Designing a nanobody against a DUF1048 domain-containing protein

The target is a DUF1048 domain-containing protein from unclassified Candidatus Saccharibacteria.

Target sequence: MSKILDRLVGSLDEKREYKKIEARARALPSEYSTAYSEIKKYIFNTSGIVTMDPLKVLVDILEEAAANNKRVLEVTGPDVAAFADELVRGEHSYHEEQRNKLNATITKRLGRKE

Starting nanobody, numbered sequentially along the chain: QVQLQESGGGLVAAGGSLRLSCAASGNTSSILIMGWYRQAPGKERELVASIFGPNFTKYADSVKGRFTISRDNAKNTVYLAMASLKPEDTAVYYCAAITNIRYMPNRGRPEAYDYWGQGTQVTVSS

Modelled complex:
């Protein structure tokens, strides 16, 4: 329930980008707009900190599916939650990279006198 | 860290079929996109096909209708079923992976892929 506090507090550019993503999703045909809303809700309910990147990619995928007359379930498969879980796995990889970068930076600085 | 290993390449007559496999190992949970690129002598690597999830796929125009990419979710293995092969399909085929979500919009460009296999040769004789 603290997703707004954790992720939506950001720069004006990030807030504008979120609004653009939301507008793109609302402009999709009903099937795809519904899928966006439900998958977004699932991601926010099951993930701790989420960047805009999964949502941007989700809209890209749904726009492409709609343009090619592919149904949502054709693209996601019947386990839509598994599809959503894959979408946010990139957040884990990015997070691990940032953790490693922090650890390396601090280790380097602790081993040197400034 | 991800390792990719291709298999299934070889020599085949025109009109024939081959099935390539790419097995991923290491930190496979970080993989978002898996795809196939190919490089003929003297040419740049070009996208053949990519896949995200069970069926979000992209194909080069030159292979649409002849090649099919698929994924075995349980084993992080990606396949390329190639049918109606032509001499023009002769190339080294590389498996590649995107692990950073920021690069997914660029999945048609080789620079977006941070892991590559060693390649497998496909030769289509006339």
């Amino acid at each position: 329930m603290s997703k707004i506090l954790d992720r939506l507090v950001g720069s004006l550019d990030e807030k504008r980008e979120y609004k653009k993503i939301e507008a793109r999703a609302r402009a999709l045909p009903s099937e795809y707009s519904t899928a966006y809303s439900e998958i977004k809700k699932y991601i926010f309910n099951t993930s701790g900190i989420v960047t805009m990147d999964p949502l941007k990619v989700l809209v890209d995928i749904l726009e492409e599916a709609a343009a090619n007359n592919k149904r949502v379930l054709e693209v996601t498969g019947p386990d839509v939650a598994a599809f959503a879980d894959e979408l946010v796995r990139g957040e884990h990889s990015y997070h691990e990279e940032q953790r490693n970068k922090l650890n390396a930076t601090i280790t380097k600085r602790l081993g040197r006198k400034e | 860290q991800v390792q990719l290993q291709e298999s299934g390449g070889g020599l085949v007559a025109a009109g024939g079929s081959l099935r390539l496999s790419c097995a991923a190992s290491g930190n496979t949970s970080s993989i978002l996109i898996m795809g196939w690129y190919r490089q003929a002598p003297g040419k740049e690597r070009e996208l053949v096909a990519s896949i995200f999830g069970p069926n979000f796929t992209k194909y080069a125009d030159s292979v649409k209708g002849r090649f099919t990419i698929s994924r075995d979710n349980a084993k992080n293995t990606v396949y390329l079923a190639m049918a109606s092969l032509k001499p023009e399909d002769t190339a080294v085929y590389y498996c590649a992976a995107i692990t950073n979500i920021r690069y997914m919009p660029n999945r048609g460009r080789p620079e977006a892929y941070d892991y590559w296999g060693q390649g497998t040769q496909v030769t289509v004789s006339s």

The structures and binding outcomes here are all computed, and none rests on an affinity measurement.

What happens with N55H/P105T, in the binder's CDR2 and CDR3?

Result: The pair is predicted to improve binding. H55 gives up the asparagine's hydrogen bond to the backbone of target E74 and rests its ring against target T76 and G77, while T105 sits closer against target D60 than proline did. Binder F56 and I31 gain hydrogen bonds with target V75 and R89, respectively. A closer fit may explain the gain, though neither mutation can be credited alone. This mutant becomes the parent sequence.

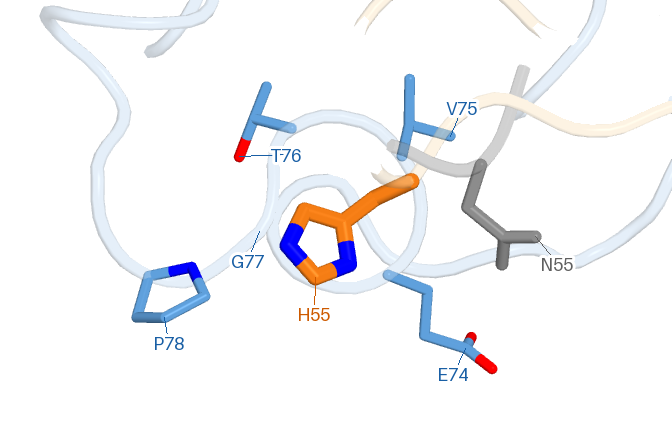
N55H beside target E74 to P78, with the old side chain in gray, the new one in orange and target residues in blue. In every panel, a dashed line is a polar contact in that particular model; the text follows the consensus of the predictions, so the two can differ.

How does F52W/R102T, in CDR2 and CDR3, compare with the new parent?

Result: It is predicted to impair binding severely, and no reliable complex emerges. In the parent, binder F52 nestles among target I61, F83, E86 and L87, a largely hydrophobic pocket that may be too small for tryptophan. R102T also removes a positive charge near target D53.

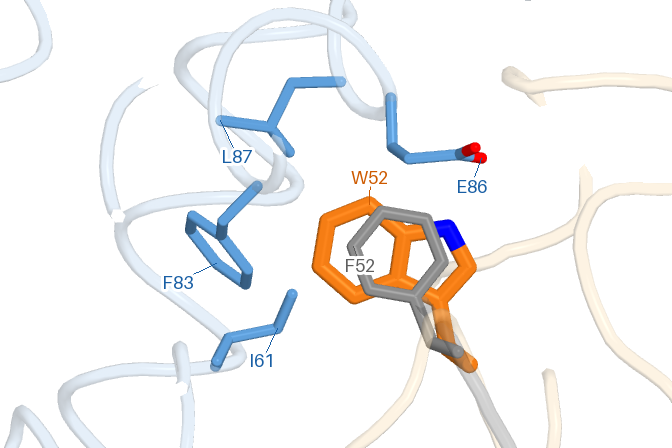
F52W with target I61, F83, E86 and L87.

What about G53A/I101Y, in the same two loops?

Result: These mutations are predicted to impair binding greatly, leaving the pose uncertain. Binder G53 only grazes target E86, whereas I101 lies against target D53, P54 and V57. Tyrosine may be too bulky there, but its effect cannot be separated from the alanine's.

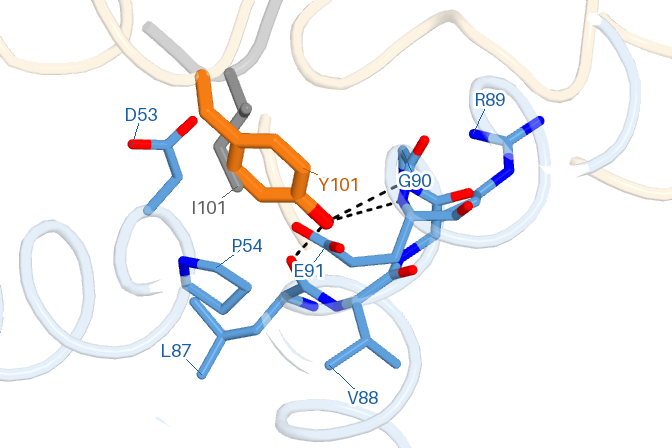
I101Y with target D53, P54 and L87 to E91.

Suppose each CDR takes a mutation, as in S29D/F56I/T105N?

Result: The mutant is predicted to impair binding sharply and has no dependable pose. The parent's S29 makes a backbone hydrogen bond to target R89, and its T105 touches target D60. Its F56 covers target I61, E64 and V75, so losing that broad ring is one plausible cause.

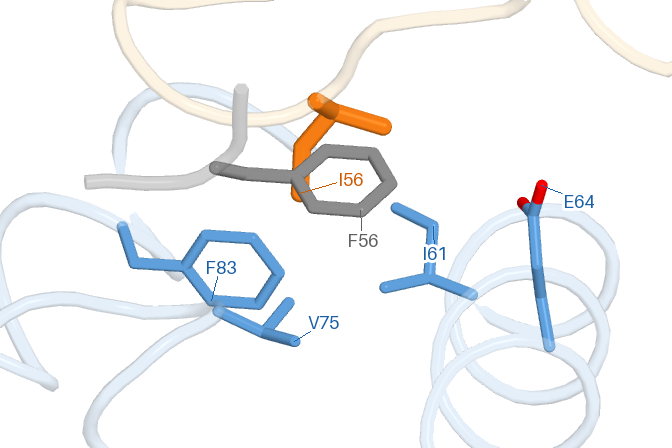
F56I with target I61, E64, V75 and F83.

What does F56V do on its own in CDR2?

Result: It is predicted to impair binding. Valine touches target I61, V75 and F83, but loses both the contact with target E64 and the backbone hydrogen bond with V75. A new salt bridge from binder K58 to E64 appears, while one from binder R71 to target E86 goes. Hydrophobic character alone seems insufficient at position 56.

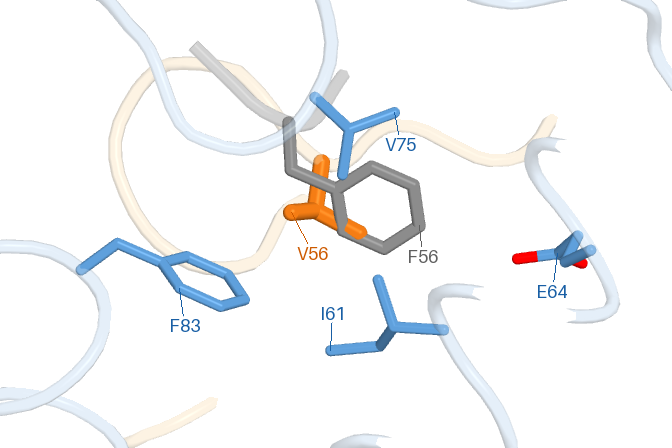
F56V with target I61, E64, V75 and F83.

How does T28Y/S29Y/I101V, in CDR1 and CDR3, fare?

Result: It is predicted to impair binding heavily, with no trustworthy placement on the target. Binder T28 and S29 make backbone hydrogen bonds to target R89 in the parent, and large rings could disturb that approach. Valine also has less reach than I101 toward target D53, P54 and V57.

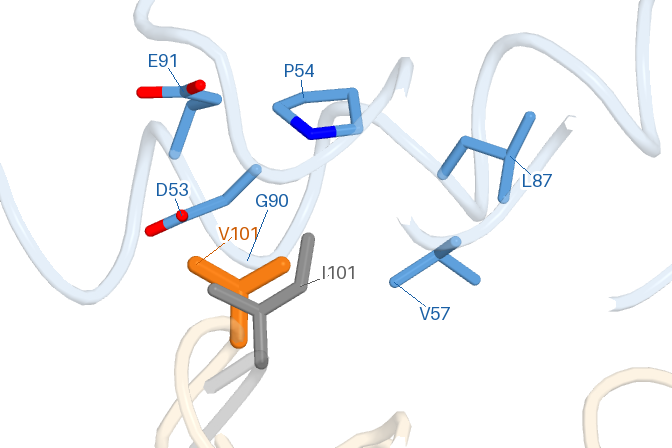
I101V with target D53, P54, V57, L87, G90 and E91.

What follows from L32E/H55D/K58R, in CDR1 and CDR2?

Result: Together they are predicted to impair binding greatly, and the pose is unresolved. In the parent, L32 leans on target R89, H55 rests on target T76 and G77, and K58 brushes target E64. The new carboxylates may be poorly suited to a target surface already rich in acids.

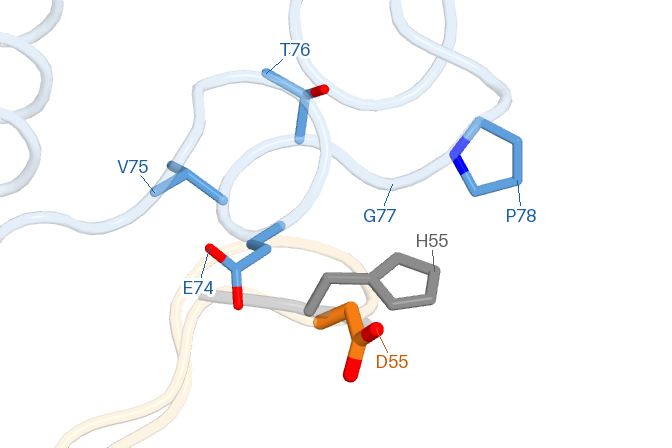
H55D laid onto the parent's pose, beside target E74 to P78.

And S29D/F52R/R107K, spread across the CDRs?

Result: This combination is predicted to impair binding severely and yields no credible complex. Arginine at binder position 52 would bring a charge into the pocket lined by target I61, F83 and L87, a likely cost. Lysine may also fail to reproduce the salt bridges from binder R107 to target D60 and E64.

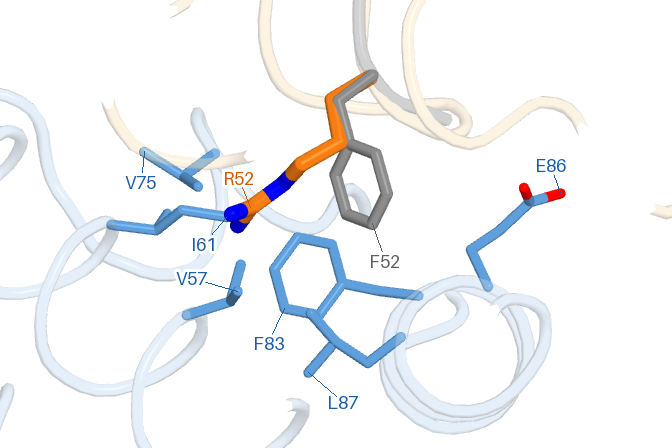
F52R laid onto the parent's pose, with target V57, I61, V75, F83, E86 and L87.

What is the effect of H55N/R102K/T105D, in CDR2 and CDR3?

Result: The three are predicted to impair binding sharply. Binder N55 returns to the backbone of target E74, and K102 forms a salt bridge with target D53. D105 pairs with target K56 but sits near the like charge of target D60. Binder R107 loses its bridge to D60, and F56 its backbone bond with target V75. Repulsion and the lost bonds may outweigh the new charge pairs.

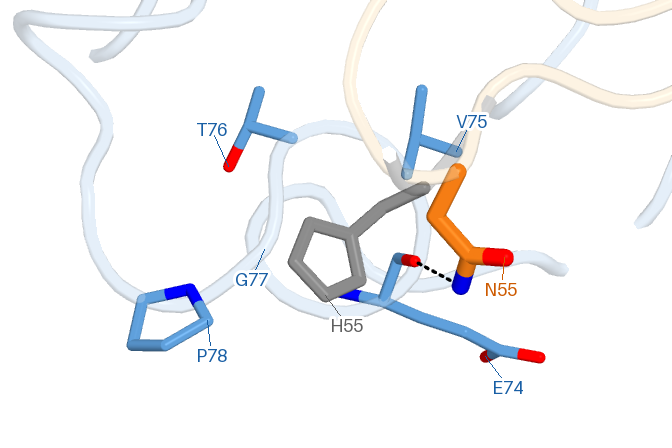
H55N beside target E74 to P78.

How does CDR2 respond to G53P/F56H?

Result: The pair is predicted to impair binding heavily, leaving no convincing pose. Proline restricts the binder's backbone where glycine lay near target E86. Histidine keeps a ring at position 56, but a smaller, more polar one that may suit target I61 and V75 less well.

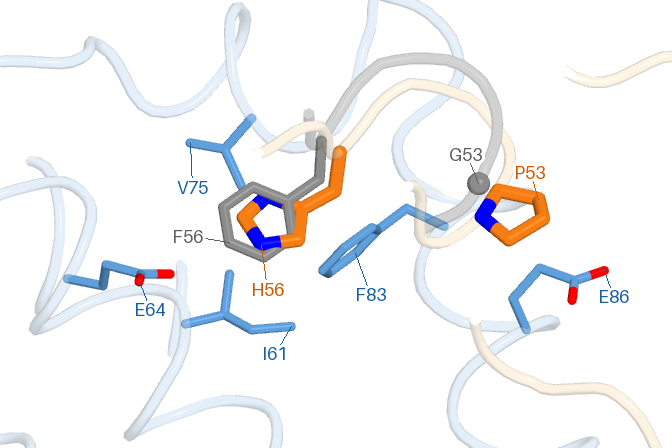
G53P/F56H with target I61, E64, V75, F83 and E86.

What if that loop carries F52V/F56P?

Result: This is predicted to impair binding greatly, and the binder cannot be placed reliably. The rings that covered target I61, V75, F83 and L87 are both gone. Proline also lacks a backbone NH, which could disrupt the hydrogen bonding between binder position 56 and V75.

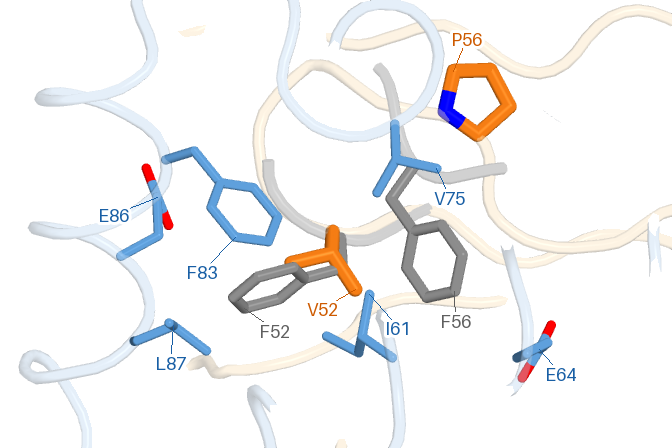
F52V/F56P laid onto the parent's pose, with target I61, E64, V75, F83, E86 and L87.

Where does G53M/R102K/G108N, in CDR2 and CDR3, lead?

Result: It is predicted to improve binding. Where glycine only skimmed target E86, binder M53 reaches across A82, F83 and E86, extending the hydrophobic contact beside binder F52. K102 forms a salt bridge with target D53, and binder T105 now also touches target V57. Position 108 makes no lasting contact before or after, and binder R71 loses its bridge to E86.

Methionine's added coverage is a plausible reason, but it is not tested alone, and R102K has also appeared in a much poorer mutant. All three mutations pass into the parent sequence.

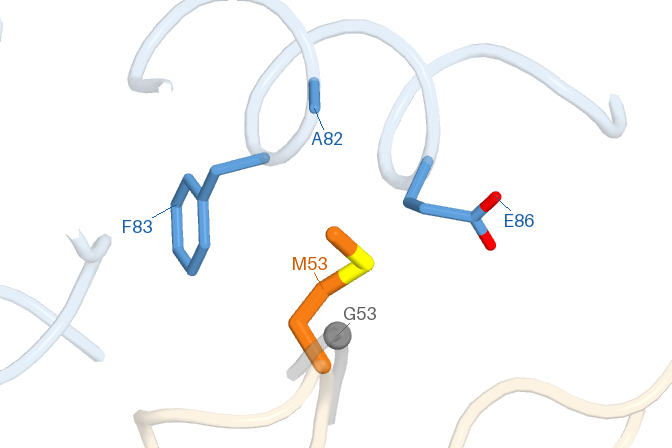
G53M with target A82, F83 and E86.

How does F56N/T105K, in CDR2 and CDR3, do against this parent?

Result: It is predicted to impair binding severely, with no dependable complex. Small, polar asparagine probably cannot replace the ring against target I61 and V75. Lysine might pair with target D60, but it also alters the binder's contact with target V57 and brings a positive charge near target K56.

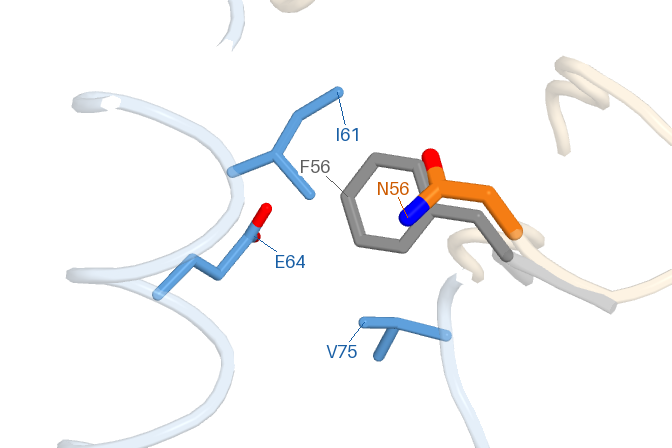
F56N with target I61, E64 and V75.

What comes of I33L in CDR1?

Result: The mutation is predicted to improve binding. Neither isoleucine nor leucine touches the target consistently, so the contacts do not explain the gain. An effect on the binder's own loop packing is possible. L33 is carried forward in the parent sequence.

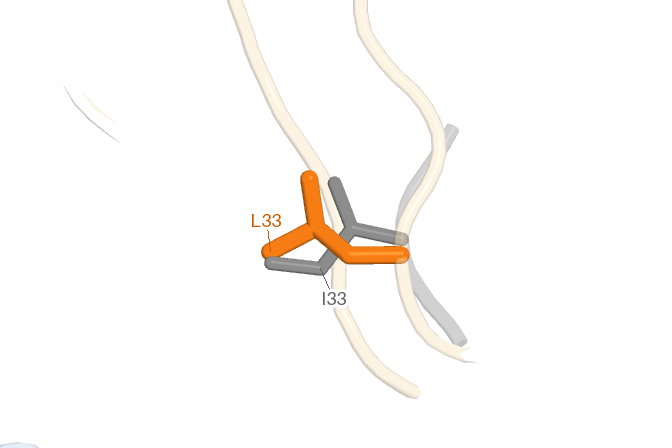
I33L, with no target residue near enough to be drawn.

What does T105L do in CDR3?

Result: It is predicted to leave binding about the same. Leucine keeps threonine's contacts with target V57 and D60 and adds target K56. Meanwhile, binder I101 loses touch with target P54, and binder T57 loses a backbone hydrogen bond to target K70. Gains and losses may cancel, and the parent keeps T105.

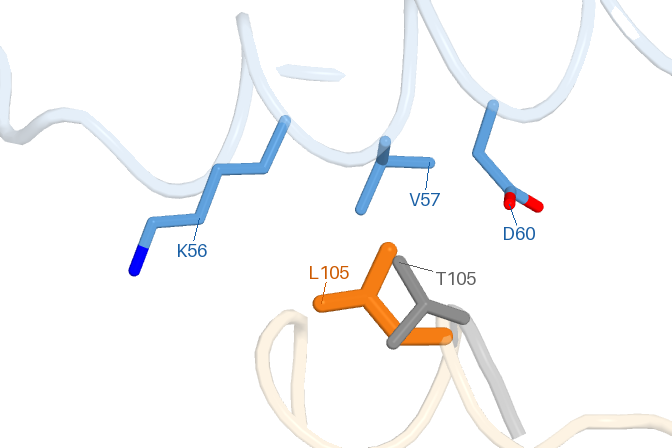
T105L with target K56, V57 and D60.

What happens with S29R/F52G, in CDR1 and CDR2?

Result: The pair is predicted to impair binding greatly. Binder R29 keeps the backbone hydrogen bond to target R89, but G52 leaves the pocket of target I61, F83, E86 and L87 without its ring. The pose shifts, binder M53 slips off target A82, and binder F56 loses its backbone bond with target V75. The vacated pocket is the likelier cause.

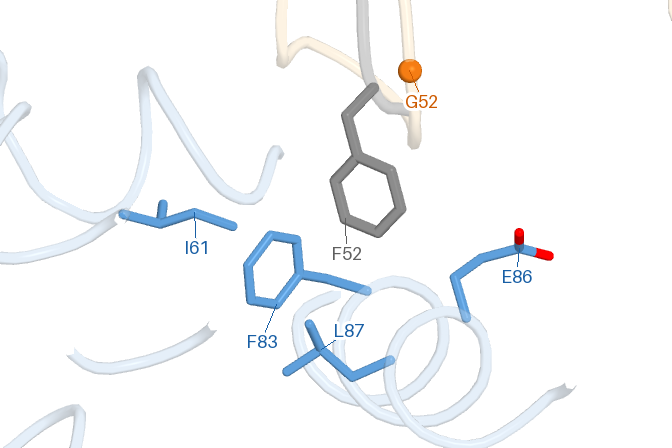
F52G with target I61, F83, E86 and L87.

How does F56I behave as a lone mutation?

Result: It is predicted to impair binding sharply. Isoleucine touches target V75 and F83 but loses I61, E64 and the backbone bond with V75, while binder M53 leaves target A82. As with valine, a side chain that branches close to the backbone seems unable to stand in for the long, flat phenylalanine.

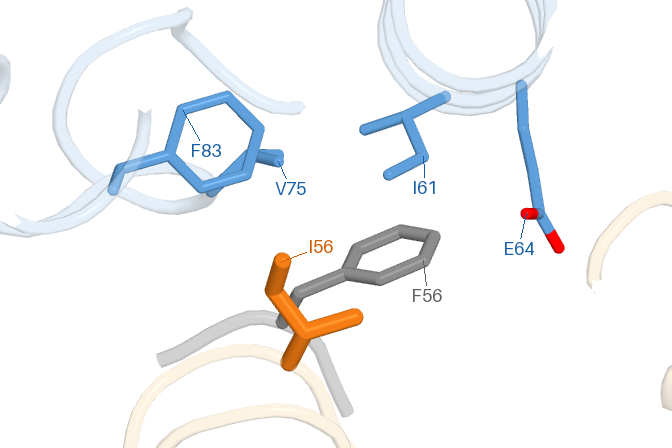
F56I with target I61, E64, V75 and F83.

What about I31M/K58I, in CDR1 and CDR2?

Result: These mutations are predicted to impair binding. Binder M31 preserves the backbone hydrogen bond to target R89, and I58, like the lysine, only brushes target E64. However, binder R107 loses its salt bridge to E64, and T57 its bond to target K70. Weaker charge pairing around E64 may be responsible.

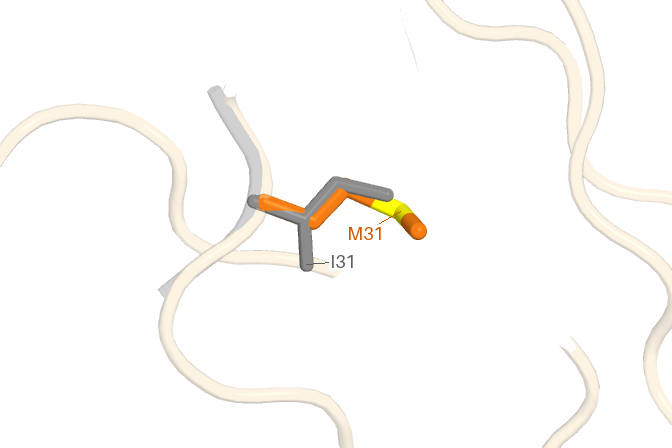
I31M, with no target residue near enough to be drawn.

And how does I31F/K58Q/R107H, across the CDRs, compare?

Result: It is predicted to impair binding heavily. Binder F31 retains the backbone bond to target R89, and Q58 gains a hydrogen bond to target E64. Yet H107 makes no lasting contact where arginine bridged to target D60 and E64. A shorter, mostly neutral histidine is probably a poor partner for these acids.

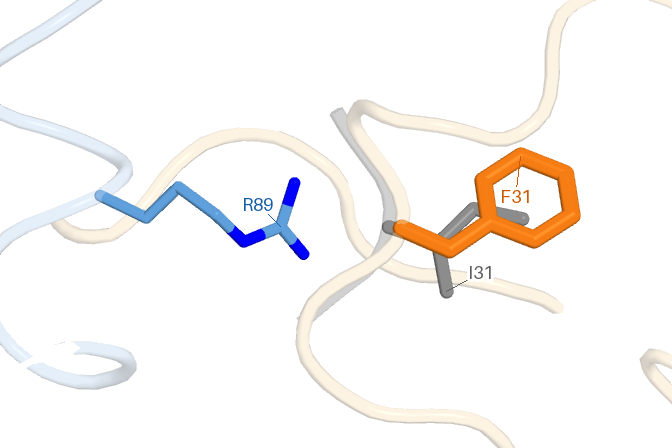
I31F with target R89.

The best design overall carries I33L/G53M/N55H/R102K/P105T/G108N. It is predicted to bind far better than the starting nanobody, with moderate confidence in the modelled interface.

Final sequence: QVQLQESGGGLVAAGGSLRLSCAASGNTSSILLMGWYRQAPGKERELVASIFMPHFTKYADSVKGRFTISRDNAKNTVYLAMASLKPEDTAVYYCAAITNIKYMTNRNRPEAYDYWGQGTQVTVSS

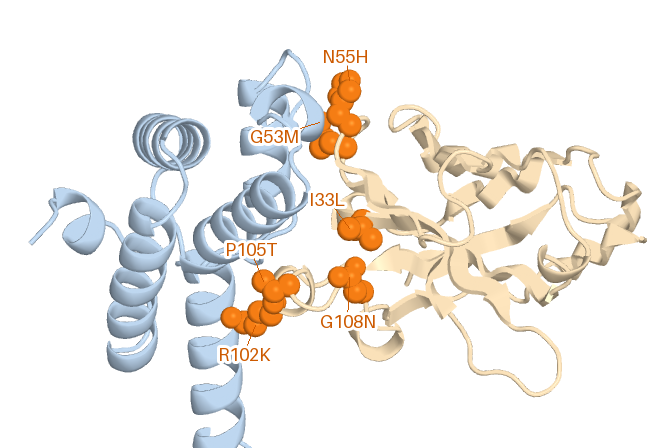
The whole final complex, with the target in pale blue, the binder in pale orange and side chains that differ from the start as orange spheres.

What does this target want from a binder? The predictions favor a hydrophobic CDR2 core, with phenylalanine at 52 among target I61, F83 and L87, and phenylalanine at 56 over target I61, E64 and V75. Every mutant that replaces either ring fares worse, although only position 56 is tested alone. Beside them, M53 covers target A82, F83 and E86, and H55 lies along target V75 to G77; both are supported only in combination with other mutations.

In CDR3, the predictions favor nonpolar I101 and M104 against target V57, a positive residue at 102 for target D53, and arginine at 107 for target D60 and E64. Position 105 accepts threonine or leucine. In CDR1, S29 and I31 hold target R89 through backbone hydrogen bonds, and leucine is preferred to isoleucine at 33 despite making no steady contact.

The clearest thing to avoid is valine or isoleucine at 56. With less certainty, the predictions also argue against replacing F52 or I101, adding acids near the target's acidic residues, and giving up the positive charges at 58 and 107.